User: The target is the conjugal transfer protein, with the sequence: MEYKVQINSLDNFKAWSGGLTTLNTVRERGGVDTLTVICEDIFSGDIPTETTINDWLWFDSDFIYQALGYDDLLEAS

The starting antibody Fv, numbered sequentially along each chain (H: heavy, L: light), is: VH: QVQLVQSGAEVKKPGASVKVSCKAFGYIFTYYVMHWVRQAPGQGLEWVGWIVPITGSTNYAQKFQGRVTMTRDTSISTAYMELSRLRSDDTAVYYCARQDDGYTAFGIWGQGTMVTVSS VL: DIQMTQSPSSVSASVGDRVTIACRASESDVDFLNWYQQRPGKAPQLLIYATDNLQSGVPSRFSGSGSGTDFTLTINSLQPEDFATYYCQQEFNKRFTFGGGTKLEIK

Computed backbone of the complex, before any changes:
């Protein structure tokens, strides 16, 4: 079963700045496996660069949190 | 070559809407955040908002919230900015700009689209 | 949103001079500050990204420095083609702000 290979894909990604903030938030909530699947779906058929993945984690964090069910992170005051 | 080509100049009356297009060439359109920045005559640069083309997610400067809509068509590598309920102080050159290099800088700019709002 | 205060608003200088332009952020922890040159009638062009990195093709007479809330752009040995307006730009909480600009005029 290839389940653990997908778990390690984004867990091994060397994020920076706001990309790292998003990735660490997802790590803390145990959602990295699901995030990896979402990332693969979004970039399916392509091989994105490191900067493409990091900017997606950084600037699309609300999309990511909504997809993972982290509704508490979406509320603006 | 990497470039952004924008639609032509527009003249509008107060209360109308305008939709500016920005077509990307020479790179994978969905890989980079696209920004819109405007500049009124003789004035500085003002950030309007961004769109993430892969998902369509947007973020707008508070000043434009409720009046601006950013969209894209990934099949033709084109971003759009629509500004509604135009007024004379919306007269400006509108630029699209691609976010590069994972450092929040705008390395590629369109040529600009002049939008004139006059009665 | 973060406010960016750019100074001076204009400066007159001679060819060969050293010019320094300042940019101050209203919040600390600005990770990346970027600088743009805009020549009259043209779109802006990126000069310096992430505080002190020269964009490809930018002459070495341009340099950037700073940290925290205070950043500078320096032009050593000013050339006639450097007559332009200069803008700083930063990101905070996924929102973007430009400084008010510095118009560089040749005496």
């Amino acid at each position: 079963m290839e389940y653990k290979v997908q778990i390690n894909s984004l867990d091994n990604f060397k994020a920076w700045s706001g990309g790292l903030t998003t990735l660490n938030t997802v790590r803390e909530r145990g959602g990295v496996d699901t995030l990896t699947v979402i990332c693969e779906d979004i970039f399916s058929g392509d091989i994105p660069t490191e900067t493409t993945i990091n900017d997606w984690l950084w600037f699309d964090s609300d999309f990511i949190y909504q997809a993972l069910g982290y509704d508490d992170l979406l509320e603006a005051s | 070559q990497v470039q952004l080509v924008q639609s032509g100049a527009e003249v509008k009356k107060p209360g109308a809407s305008v939709k500016v297009s920005c077509k990307a060439f020479g790179y994978i359109f969905t890989y980079y955040v696209m920004h819109w920045v405007r500049q009124a005559p003789g004035q500085g640069l003002e950030w309007v908002g961004w769109i993430v083309p892969i998902t369509g997610s947007t973020n707008y400067a508070q000043k434009f919230q409720g009046r601006v809509t950013m969209t894209r068509d990934t099949s033709i590598s084109t971003a759009y900015m629509e500004l509604s309920r135009l007024r004379s102080d919306d007269t400006a050159v509108y630029y699209c700009a691609r976010q590069d290099d994972g450092y929040t800088a705008f390395g590629i700019w369109g040529q600009g689209t002049m939008v004139t709002v006059s009665s | 949103d973060i406010q960016m205060t750019q100074s001076p608003s204009s400066v007159s200088a001679s060819v060969g001079d050293r010019v320094t332009i300042a940019c101050r952020a209203s919040e600390s922890d600005v990770d990346f500050l970027n600088w743009y040159q805009q020549r009259p009638g043209k779109a802006p062009q990126l000069l310096i990204y992430a505080t002190d990195n020269l964009q490809s093709g930018v002459p070495s007479r341009f340099s950037g420095s700073g940290s925290g809330t205070d950043f500078t752009l320096t032009i050593n040995s000013l050339q006639p083609e450097d007559f332009a307006t200069y803008y700083c730009q930063q990101e905070f909480n996924k929102r973007f702000t430009f400084g008010g600009g510095t118009k560089l005029e040749i005496k």

All structures and binding effects here are computed predictions, not laboratory measurements.

Does H:p.Tyr31Asn make the binder stick better to the target?

Model: No, predicted binding stays roughly where it was, so the starting design remains the running best. In CDR-H1, H:Tyr31 lies against target Phe43, Asp46, Pro48 and Thr52. The smaller asparagine reaches only Thr52, and L:Phe32 loses target Ser17. A new hydrogen bond from the H:Asn31 backbone to target Thr52 may offset those losses.

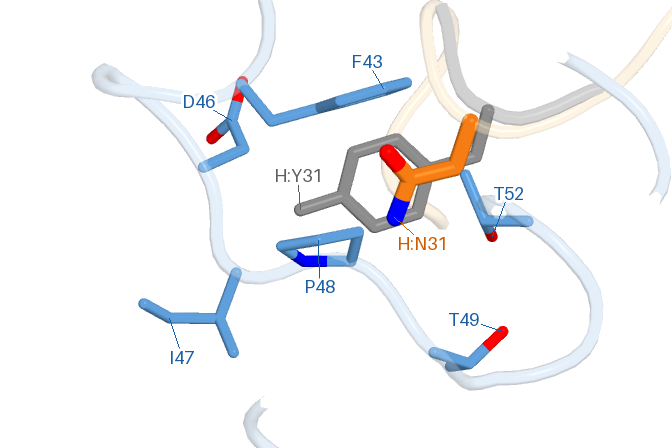
H:p.Tyr31Asn, with the old side chain in gray, the new one in orange, and target residues including Phe43, Asp46, Pro48 and Thr52 in blue. Throughout, dashed lines are the polar contacts of just the one model drawn; the text counts only contacts that most of the models share.

User: Does the L:p.Glu91Arg design enhance binding?

Model: No, it is predicted to reduce binding sharply. L:Glu91, in CDR-L3, rests against target Trp58 and Phe59. With arginine, the model finds no reliable placement, so there are no new contacts to interpret. The longer, oppositely charged side chain may not fit beside these rings.

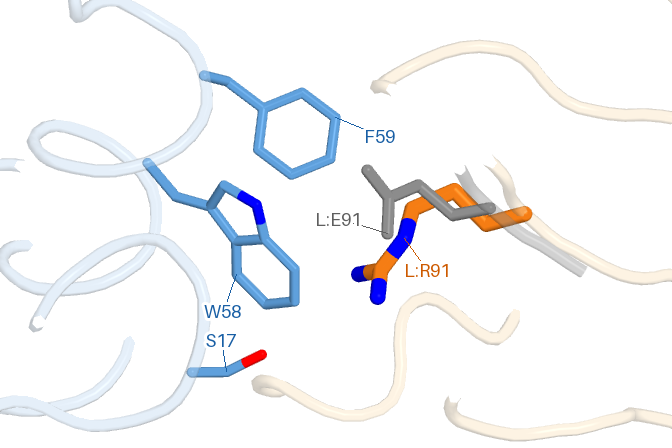
L:p.Glu91Arg with target Ser17, Trp58 and Phe59.

User: Does H:p.Gly102Tyr retain, exceed or fall short of the binding of the running best?

Model: It falls far short in the prediction. The backbone of H:Gly102, in CDR-H3, forms a hydrogen bond to target Trp16. Tyrosine leans on that tryptophan but loses the bond, and L:Glu91 parts from target Phe59. The loop may need glycine's small size or flexibility to sit close.

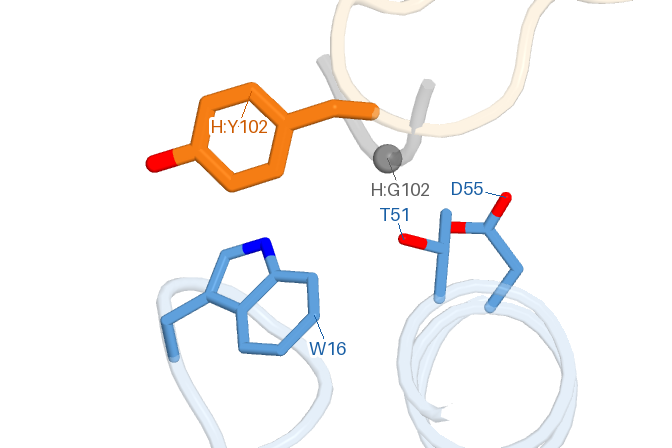
H:p.Gly102Tyr with target Trp16, Thr51 and Asp55.

User: Is the H:p.Gly102Phe design a stronger binder?

Model: No, it is predicted to be weaker, though the drop is smaller than with tyrosine. The bond to target Trp16 disappears again, and the new ring only grazes target Thr51. L:Phe32 also loses target Ser17, and L:Glu91 loses target Phe59, suggesting that bulk here unsettles the light chain's contacts too.

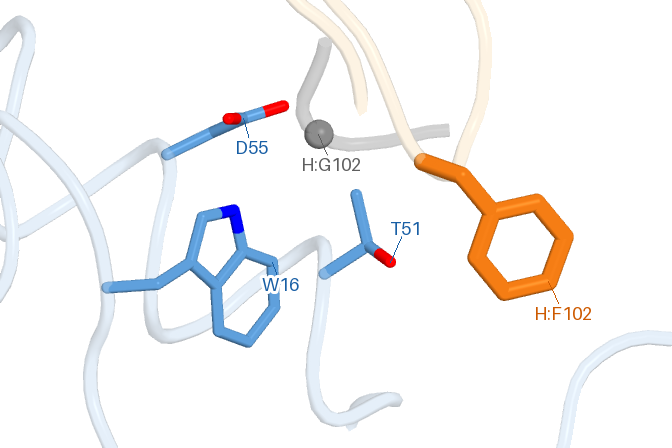
H:p.Gly102Phe with target Trp16, Thr51 and Asp55.

User: Does H:p.Gln99Leu render the binder less effective?

Model: Yes, it is expected to bind far less effectively. H:Gln99, in CDR-H3, touches target Phe59, and so does leucine, so the contacts do not explain the drop. The glutamine amide might support the loop's shape in a way that a hydrocarbon cannot.

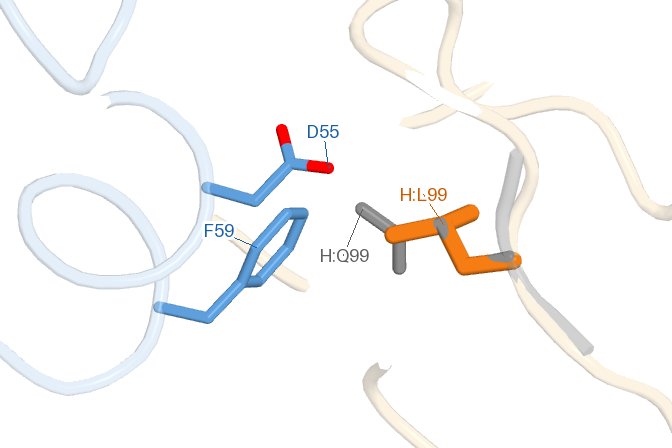
H:p.Gln99Leu with target Asp55 and Phe59.

User: Classify binding after H:p.Gln99Trp as increased, decreased or unchanged.

Model: Decreased, according to the prediction. Tryptophan keeps target Phe59 and adds Trp58, while the H:Tyr31 backbone gains a hydrogen bond to target Thr52. H:Asp101 now touches target Trp16 and bonds to it in place of H:Gly102. L:Phe32 loses target Ser17, and L:Glu91 loses target Phe59. Accommodating the large ring seems to cost more than the new contacts return.

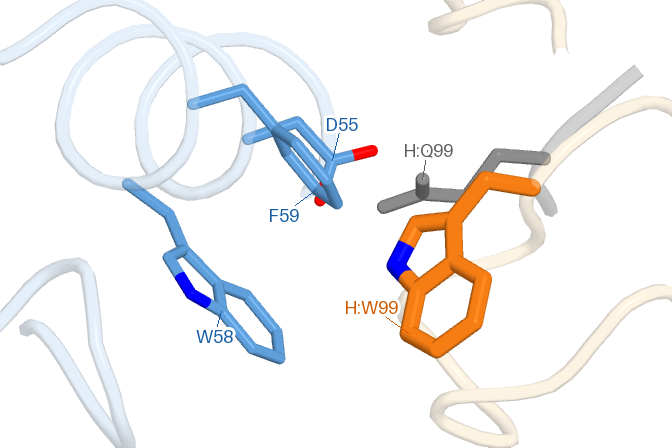
H:p.Gln99Trp with target Asp55, Trp58 and Phe59.

User: Does H:p.Tyr31Thr make the binder stick better?

Model: No, it makes predicted binding worse. Like asparagine, threonine gives up target Phe43, Asp46 and Pro48 and keeps Thr52. It lacks the backbone hydrogen bond seen with asparagine, which may be why losing the ring carries a cost this time.

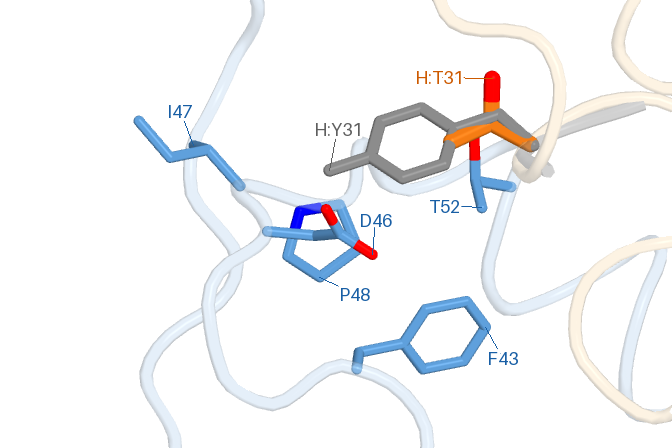
H:p.Tyr31Thr with target Phe43, Asp46, Pro48 and Thr52.

User: Does the H:p.Thr55Arg substitution enhance binding?

Model: No, it reduces modelled binding. H:Thr55, in CDR-H2, hydrogen-bonds to target Asp60 and nestles against it and Phe63. Arginine still touches both, forms a salt bridge with Asp60 and reaches target Ile42. However, H:Val52 loses target Asp60 and L:Glu91 loses target Phe59. The charge pairing apparently does not make up for a poorer fit elsewhere.

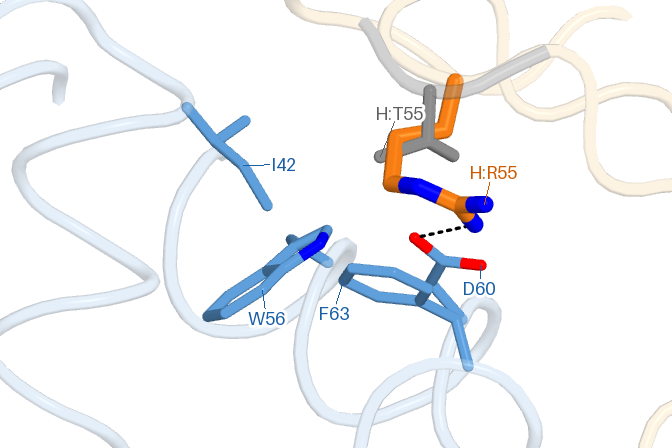
H:p.Thr55Arg with target Ile42, Trp56, Asp60 and Phe63.

User: Does H:p.Gly102Pro retain, exceed or fall short of the binding of the running best?

Model: Its computed binding falls far short. Proline touches target Trp16, but the backbone hydrogen bond is gone, as with both aromatic replacements. Proline restricts the backbone and has no amide hydrogen to donate. H:Asp101 also ends up near target Asp55, bringing negative charges together, while L:Phe32 loses target Ser17 and L:Glu91 loses target Phe59.

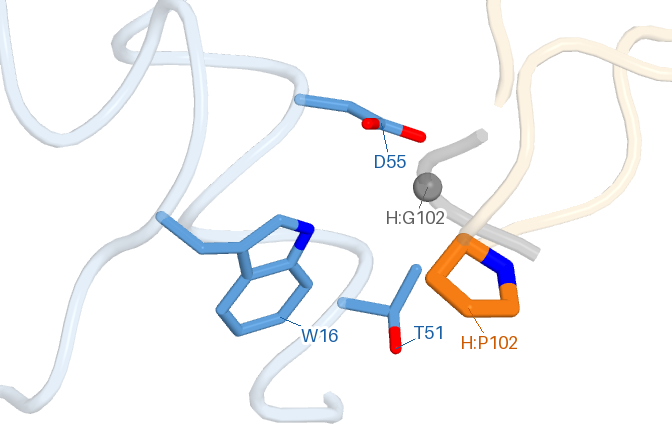
H:p.Gly102Pro with target Trp16, Thr51 and Asp55.

User: Is the H:p.Val52Ile design a stronger binder?

Model: Yes, it is predicted to be stronger, and it becomes the running best. In CDR-H2, H:Val52 touches target Asp60. Isoleucine keeps that contact and extends to target Phe59, although H:Val33 no longer meets that ring. The extra carbon probably fills space beside the aromatic surface while preserving valine's branched shape.

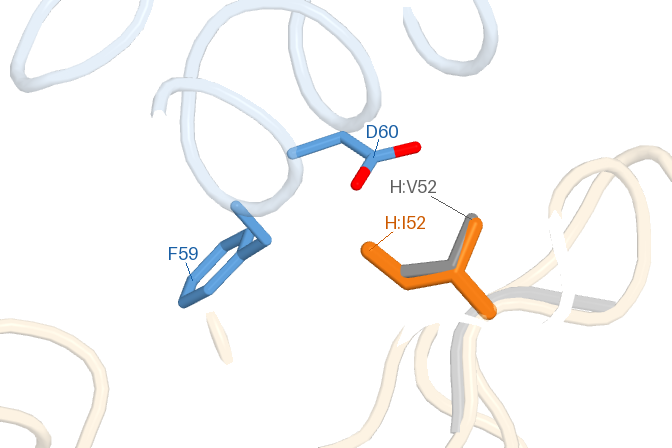
H:p.Val52Ile with target Phe59 and Asp60.

User: With H:Ile52 carried forward, does L:p.Phe92Tyr render the binder less effective?

Model: No, it is expected to be about equally effective, and it is not kept. Neither ring makes lasting contact with the target from this CDR-L3 position, so the added hydroxyl appears to have no partner there.

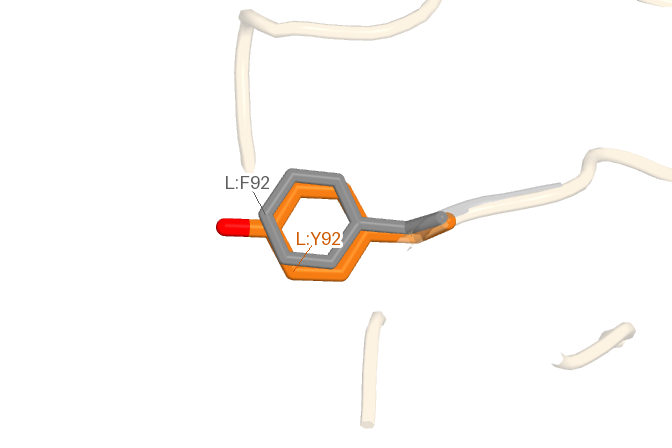
L:p.Phe92Tyr, with no target residue near enough to be drawn.

User: Classify binding after H:p.Ile54Val as increased, decreased or unchanged.

Model: Essentially unchanged in the prediction, so the running best stands. In that design, H:Ile54 of CDR-H2 sits against target Ile42 and Phe43. Valine touches both, and H:Tyr31 gains a hydrogen bond to the backbone of target Ile47. This hydrophobic patch seems to accept a slightly smaller nonpolar partner.

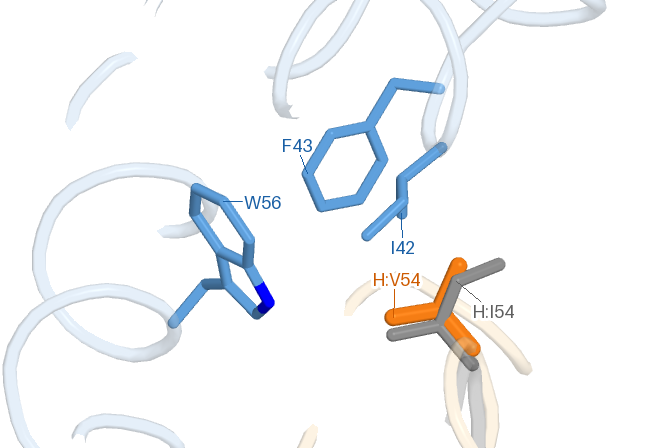
H:p.Ile54Val with target Ile42, Phe43 and Trp56.

User: Does H:p.Ile54Thr make the binder stick better?

Model: No, it makes predicted binding worse, even though threonine still meets target Ile42 and Phe43. Since the similarly sized valine is tolerated, polarity is the likely cause: a hydroxyl pressed against nonpolar side chains gives up water without gaining a hydrogen bond.

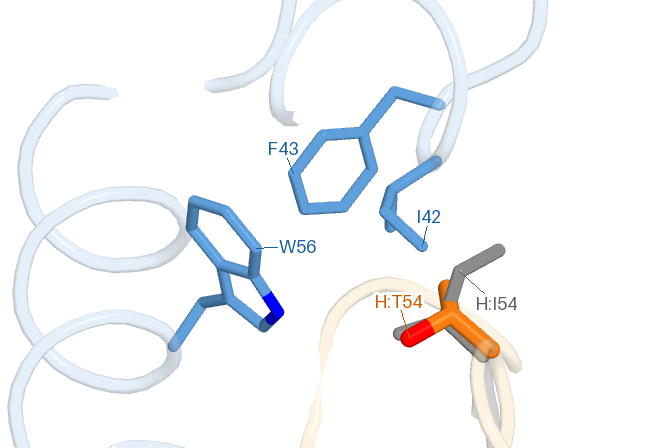
H:p.Ile54Thr with target Ile42, Phe43 and Trp56.

User: Does the H:p.Thr55Tyr substitution enhance binding?

Model: No, it reduces computed binding. Tyrosine lies against target Ile42 and Phe63 but abandons Asp60, and L:Glu91 loses target Trp58. There are gains too: H:Ile28 touches target Asp46, H:Tyr31 hydrogen-bonds to that residue's backbone, and H:Thr104 reaches target Phe59. Together with the arginine result, this suggests that a compact hydrogen-bonding partner suits target Asp60 better than a large side chain.

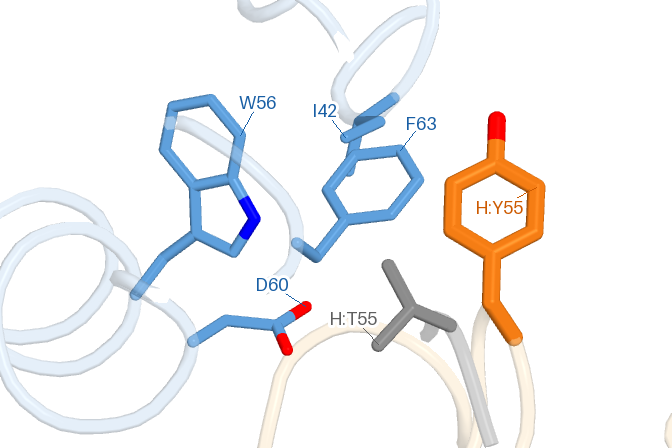
H:p.Thr55Tyr with target Ile42, Trp56, Asp60 and Phe63.

User: Does H:p.Val33Ile retain, exceed or fall short of the binding of the running best?

Model: It exceeds it in the prediction and becomes the new running best. H:Val33, in CDR-H1, has no stable target contact once H:Ile52 is present. The longer isoleucine regains target Phe59, plausibly enclosing that ring more snugly from both positions.

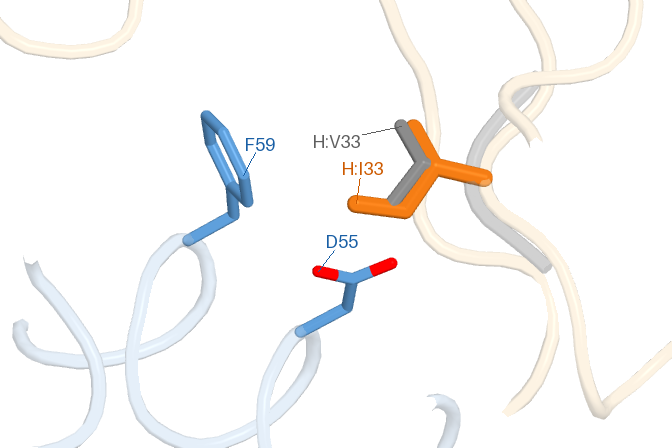
H:p.Val33Ile with target Asp55 and Phe59.

User: With H:Ile33 and H:Ile52 in place, is the L:p.Val30Ile design a stronger binder?

Model: No, it is predicted to bind about as well, and valine stays. Neither residue consistently touches the target from this CDR-L1 position, so the extra carbon presumably has no target surface to cover.

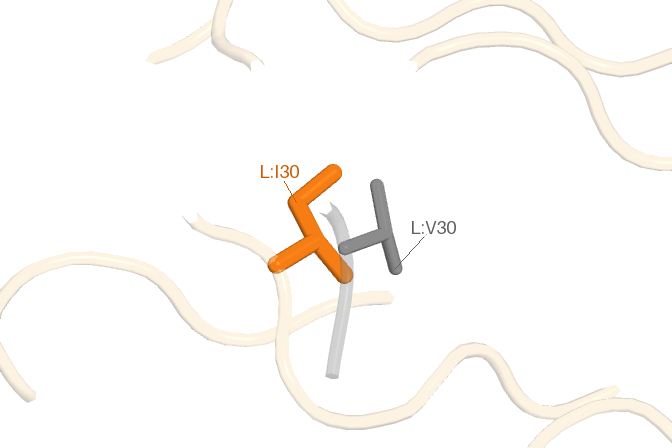
L:p.Val30Ile, with no target residue near enough to be drawn.

User: Which design is best overall, and what does this target want from a binder?

Model: The best design carries H:p.Val33Ile/H:p.Val52Ile. It is predicted to bind far better than the start, and its interface is modelled with confidence. Its sequence is: VH: QVQLVQSGAEVKKPGASVKVSCKAFGYIFTYYIMHWVRQAPGQGLEWVGWIIPITGSTNYAQKFQGRVTMTRDTSISTAYMELSRLRSDDTAVYYCARQDDGYTAFGIWGQGTMVTVSS VL: DIQMTQSPSSVSASVGDRVTIACRASESDVDFLNWYQQRPGKAPQLLIYATDNLQSGVPSRFSGSGSGTDFTLTINSLQPEDFATYYCQQEFNKRFTFGGGTKLEIK

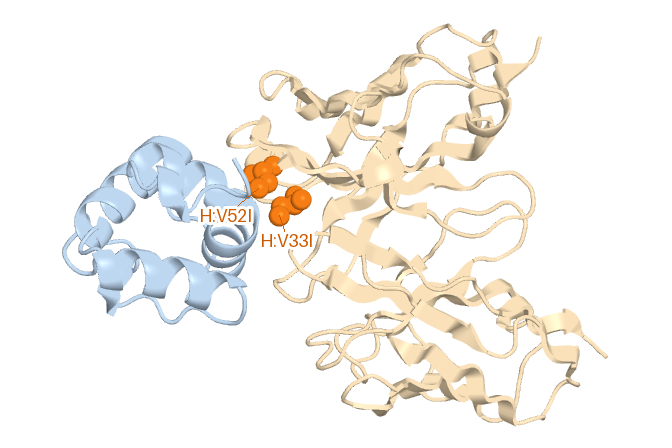
The whole final complex, with the target in pale blue, the binder in pale orange and the side chains changed by H:p.Val33Ile/H:p.Val52Ile as orange spheres.

The predictions favor a close, largely hydrophobic fit around target Phe59. Isoleucines at H:33 and H:52 meet that ring alongside the aromatic H:Trp50 and L:Phe96, as well as L:Glu91 and L:Lys94. The neighboring target Trp58 rests against H:Thr104, L:Phe32 and L:Glu91. Target Ile42 and Phe43 are suited by a nonpolar isoleucine or valine at H:54. H:Tyr31 covers target Phe43, Pro48 and Thr52, and it can give way to asparagine, whereas threonine carries a cost.

For polar contacts, the predictions favor keeping the small hydroxyl residues H:Thr55 and H:Ser57 beside target Asp60, L:Lys94 bonded to target Ser61, and glycine at H:102 for its backbone bond to target Trp16. Of these, only H:55 and H:102 are probed by substitution.

They disfavor aromatic residues or proline at H:102, large side chains at H:55, a hydroxyl at H:54 and arginine at L:91. They also disfavor leucine or tryptophan in place of H:Gln99, even though it makes no stable target contact in the final design. The predicted gains come from small nonpolar extensions toward target Phe59 that leave the existing hydrogen bonds intact.